Target, an N-acetyltransferase domain-containing protein from Thermoplasmatales: MSVVVKKLVEEDAEIVQEIATASWNFTYKGIYDYEYIEHWLTDHYSLEGIKKDLRKSLSEDGLLFLGAFTDSLCVGFMECKFSHGEADLLRLYVRPEKVGQGYGKALLQHAENLFVKHSIKKCILEVNLKNSRAIIFYKNFGFRITEIRDDDYLMVKDYQTF

Starting nanobody, numbered sequentially and not by an antibody scheme: EVQLVESGGGVVQPGGSLRLSCVASRITISNDIMAWYRQTPGNQRDWLATIQIDGLEVYADSVKGRFTVSRDNAKNTVYLQMNSLRPEDTALYYCRDFQRSYWGQGTLVTVSS

Every structure and binding outcome described here is computed, and none is measured by experiment.

## Variant 1

With the starting nanobody as the template, what does V58K/Y59N/R96N do, with two mutations in CDR2 and one in CDR3?

Result: The variant ranks worse. In the template, V58 rests against target I145 and Y153, Y59 grazes target I145, and R96 forms a salt bridge with target D151. The variant cannot be placed reliably on the target. A new charge on a hydrophobic patch and the removal of an ion pair are both plausible costs, but their effects cannot be separated.

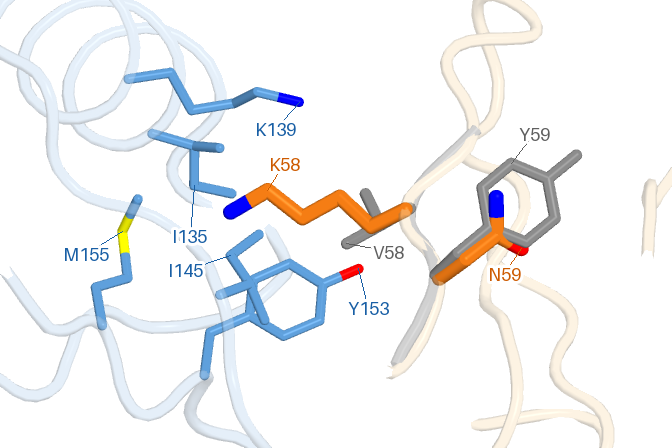
V58K/Y59N overlaid on the template's pose near target I135, K139, I145, Y153 and M155, with old side chains gray, new ones orange and target residues blue. Dashes in these pictures mark polar contacts in a single prediction; the text goes by what most predictions agree on, which may be fewer bonds.

## Variant 2

How does L56F/V58N/F98W fare, with changes in the same two loops?

Result: Weaker binding is predicted, with no dependable pose. The template's L56 lightly touches target I135 and K139, while its F98 lies against target L129 and I148. The larger rings may fit poorly, or the polar asparagine may be a poor replacement for valine beside target I145 and Y153.

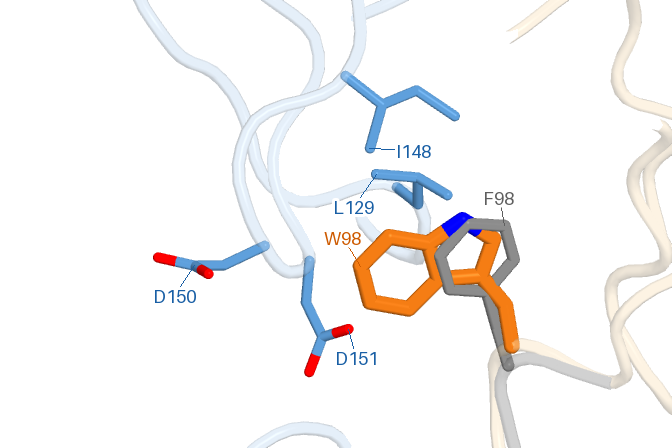
F98W overlaid on the template's pose, with target L129, I148, D150 and D151.

## Variant 3

What happens when S101K alone adds a positive charge to CDR3?

Result: The mutation is expected to hurt. Binder S101 has no lasting contact with the target, and the lysine variant has no reliable placement, so the contacts do not explain the loss.

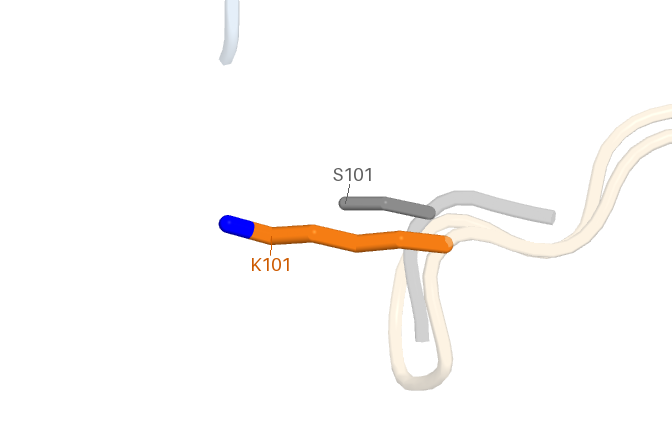
S101K, with no target residue near enough to be drawn.

## Variant 4

What is the effect of I33V/T50I/F98Y, one mutation in each CDR?

Result: This combination ranks worse. Binder I33 originally sits against target L129 and K130, and binder T50 brushes target I148 and Y153. Valine shortens the first side chain, isoleucine removes the hydroxyl of the second, and tyrosine adds a hydroxyl to the ring that meets target L129 and I148. Any of these could matter, since the new pose is uncertain.

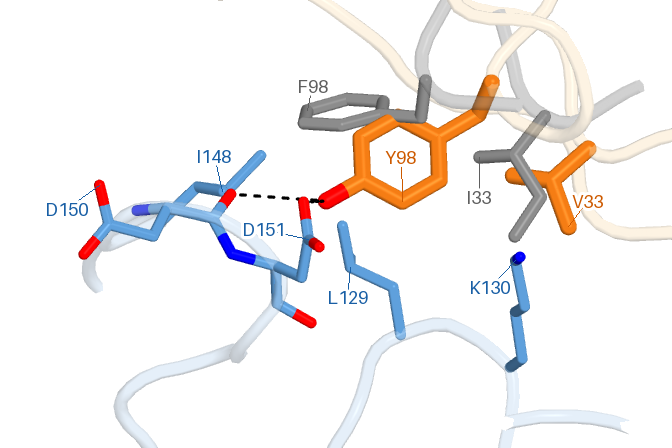
I33V/F98Y with target L129, K130, I148, D150 and D151.

## Variant 5

Does L56I/R96S/F98M help or hurt?

Result: It is expected to hurt. Serine cannot reproduce the salt bridge from binder R96 to target D151, and the other mutations reshape hydrophobic side chains near target I135, L129 and I148. With no trustworthy model of the new complex, no single mutation can be blamed.

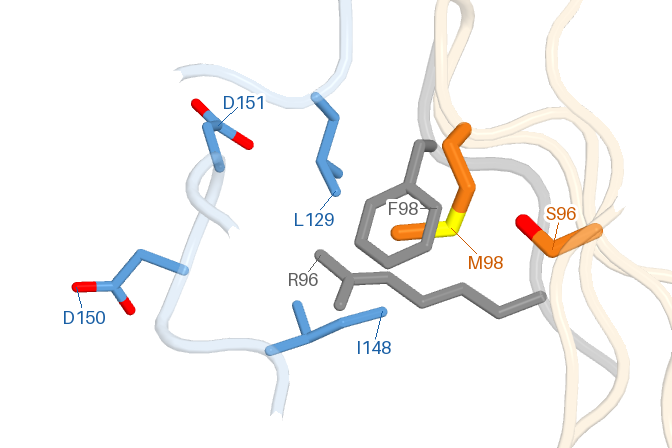
R96S/F98M with target L129, I148, D150 and D151.

## Variant 6

How does I33P/L56Y/F98L compare with the template?

Result: It is predicted to bind more weakly, and its position on the target is unresolved. Proline may distort CDR1 where I33 meets target L129 and K130. Leucine also offers target L129 and I148 less surface than phenylalanine does, while tyrosine adds bulk near target I135.

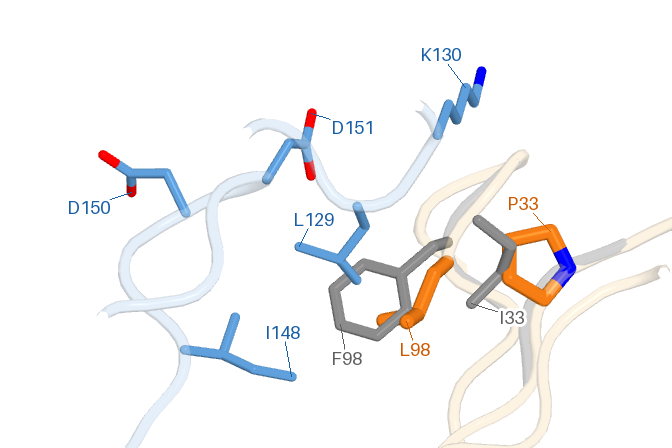
I33P/F98L overlaid on the template's pose, with target L129, K130, I148, D150 and D151.

## Variant 7

What does Q52H in CDR2 do by itself?

Result: The ranking is about the same, and the starting nanobody remains the template. Binder Q52 hydrogen-bonds to target Y153 and to the backbone of target L129, and also leans on Y153. Histidine keeps both interactions with Y153 but loses the backbone bond, which suggests that this bond is dispensable.

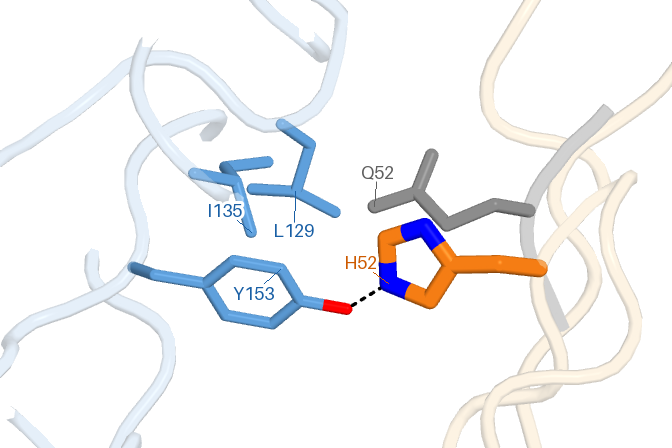
Q52H with target L129, I135 and Y153.

## Variant 8

What follows from Q99R in CDR3?

Result: Predicted binding weakens. Binder Q99 only skims target K130. An arginine here may be repelled by that lysine, although the variant yields no pose firm enough to check this.

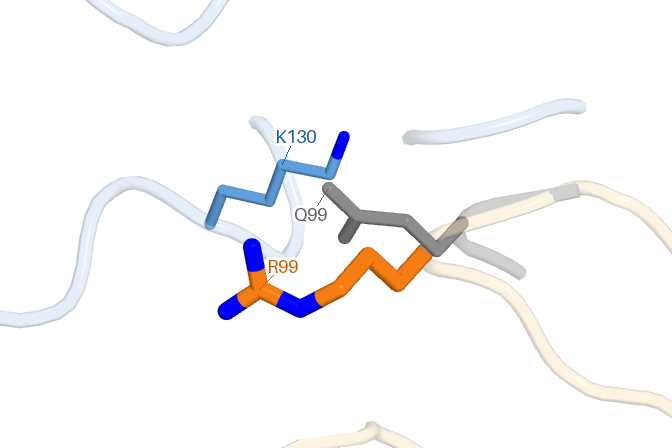
Q99R with target K130.

## Variant 9

How does Q52H/I53P/F98M, spanning CDR2 and CDR3, perform?

Result: It ranks better and becomes the template. Binder H52 again holds target Y153 without the backbone bond to L129, and binder M98 takes over the packing against target L129 and I148. Neither isoleucine nor proline at binder position 53 makes a steady contact. The salt bridge from binder R96 to target D151 disappears, so the contacts offer no clear reason for the gain. Proline may stiffen CDR2, or flexible methionine may fit better in this setting, but neither is tested alone, and F98M also appears in the worse-ranked variant 5.

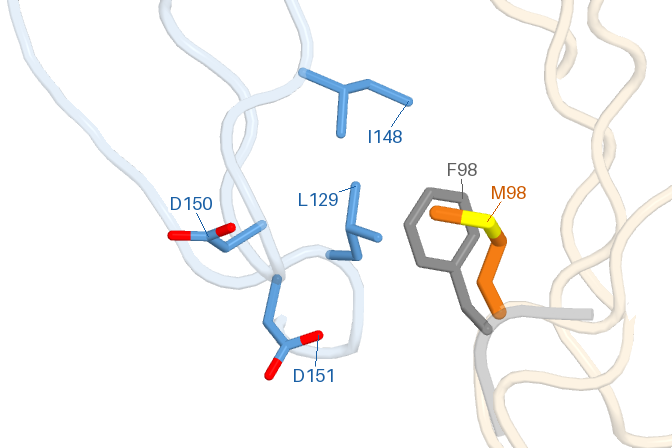
F98M with target L129, I148, D150 and D151.

## Variant 10

What happens when V58L lengthens a CDR2 side chain by one carbon?

Result: Tighter binding is predicted, and the mutation is carried forward. Leucine keeps valine's contacts with target I145 and Y153 and also reaches target I135 and K139. Nearby, binder T50 gains a hydrogen bond to target Y153. The longer side chain probably fills this largely hydrophobic patch more completely, with the hydrocarbon part of K139 supplying some of the surface.

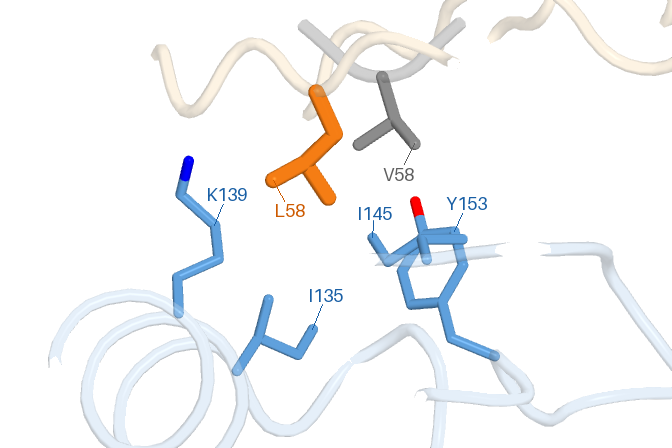
V58L with target I135, K139, I145 and Y153.

## Variant 11

How does the template respond to L56G, also in CDR2?

Result: The variant ranks far worse. In this template, L56 nestles against target I135 and I136, on a helix. Glycine has no side chain to offer them and makes the backbone more flexible. Either effect could explain why no convincing pose remains.

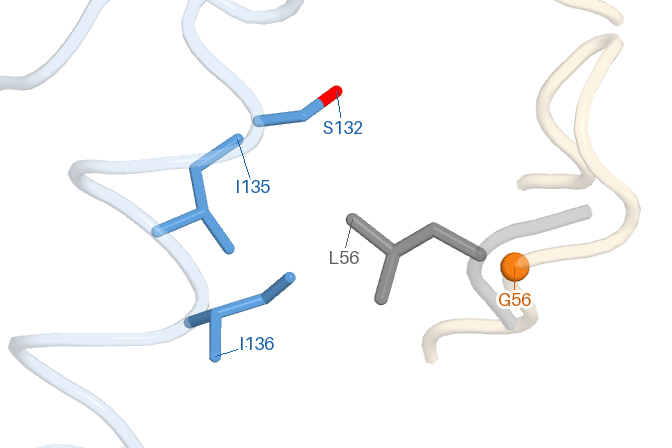
L56G overlaid on the template's pose, with target S132, I135 and I136.

## Variant 12

What does L58Q do, exchanging leucine for a polar residue of similar size?

Result: Much weaker binding is predicted. Binder L58 is in contact with target I135, K139, I145 and Y153, whereas the glutamine variant cannot be positioned with confidence. An amide is costly to shield from water, so this patch appears to favor nonpolar character as well as length.

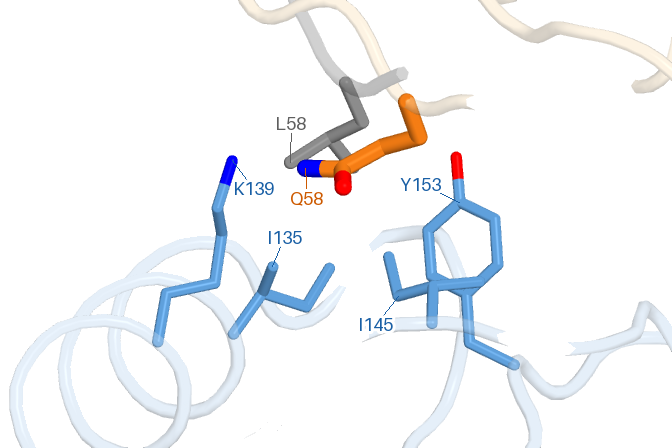
L58Q with target I135, K139, I145 and Y153.

## Variant 13

What comes of D32H/R100T/S101K, which rearranges charges in CDR1 and CDR3?

Result: The set is expected to help, and it joins the template. Binder positions 32 and 100 have no steady target contact before or after, but K101 forms a salt bridge with target D151 where serine made no lasting contact. S101K alone ranks worse in variant 3, whose template already pairs R96 with target D151. The lysine may be useful now because that partner is free, or because R100T removes a neighboring positive charge. The gain cannot be assigned to one mutation.

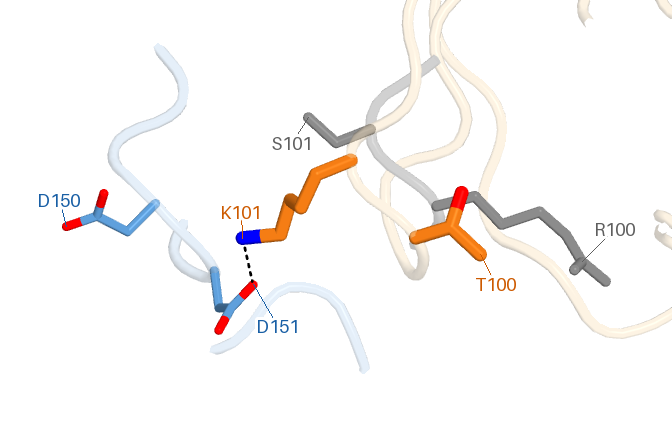
R100T/S101K with target D150 and D151.

## Variant 14

Where does L56P/M98V/Q99K rank?

Result: It ranks far worse, with no reliable pose. In the template, L56 lightly contacts target S132 and I135, M98 covers target L129 and I148, and Q99 lies against target K130. Proline may bend CDR2, valine may be too short to replace methionine, and lysine may be repelled by target K130, as proposed for Q99R.

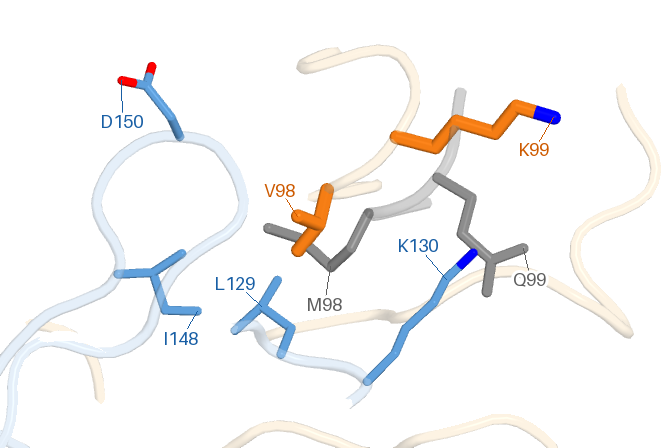
M98V/Q99K with target L129, K130, I148 and D150.

## Variant 15

What does L58Q do on the template that now carries D32H/R100T/S101K?

Result: It is predicted to bind more weakly, so leucine stays. This time binder Q58 has a modelled position, hydrogen-bonding to target K139 and resting against K139, I145 and Y153, but it loses leucine's contact with target I135. The new bond apparently does not repay the loss of hydrophobic packing.

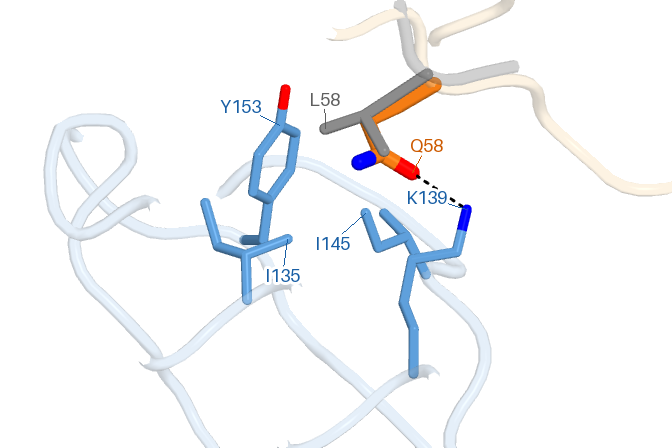
L58Q with target I135, K139, I145 and Y153.

## What the target favors

The best design is variant 13, which carries D32H/Q52H/I53P/V58L/F98M/R100T/S101K. It ranks far better than the starting nanobody, and its interface is predicted with moderate confidence.

Its sequence: EVQLVESGGGVVQPGGSLRLSCVASRITISNHIMAWYRQTPGNQRDWLATIHPDGLELYADSVKGRFTVSRDNAKNTVYLQMNSLRPEDTALYYCRDMQTKYWGQGTLVTVSS

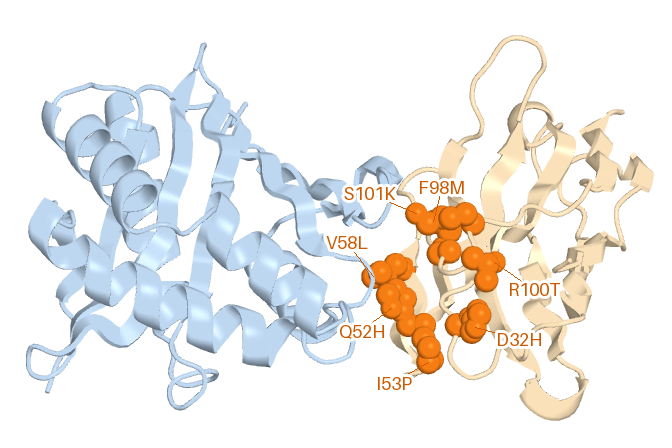
The whole final complex, with the target pale blue, the binder pale orange and side chains that differ from the start as orange spheres.

The predictions favor hydrophobic side chains on two target patches. Against target I135, K139, I145 and Y153, binder position 58 does better with leucine than with valine or glutamine, and nearby position 56 does much better with leucine than with glycine. Around target L129 and I148, the binder supplies I33 and M98, while its framework residue W47 spans target I145 and I148.

Polar contacts surround this packing. Binder T50 and H52 hydrogen-bond to target Y153, with glutamine about as good at position 52 in the starting design. Binder D54 hydrogen-bonds to target S132, and binder D61 and K101 pair with target R144 and D151, respectively. W47, D54 and D61 are never varied, so their roles rest on the modelled structure alone.

The predictions argue against a polar residue at binder position 58, glycine at 56, and a positive charge at 99 beside target K130. Lysine at 101 depends on context: it is disfavored alone in the starting design, and appears in a better design only alongside other mutations, with target D151 free to pair with it.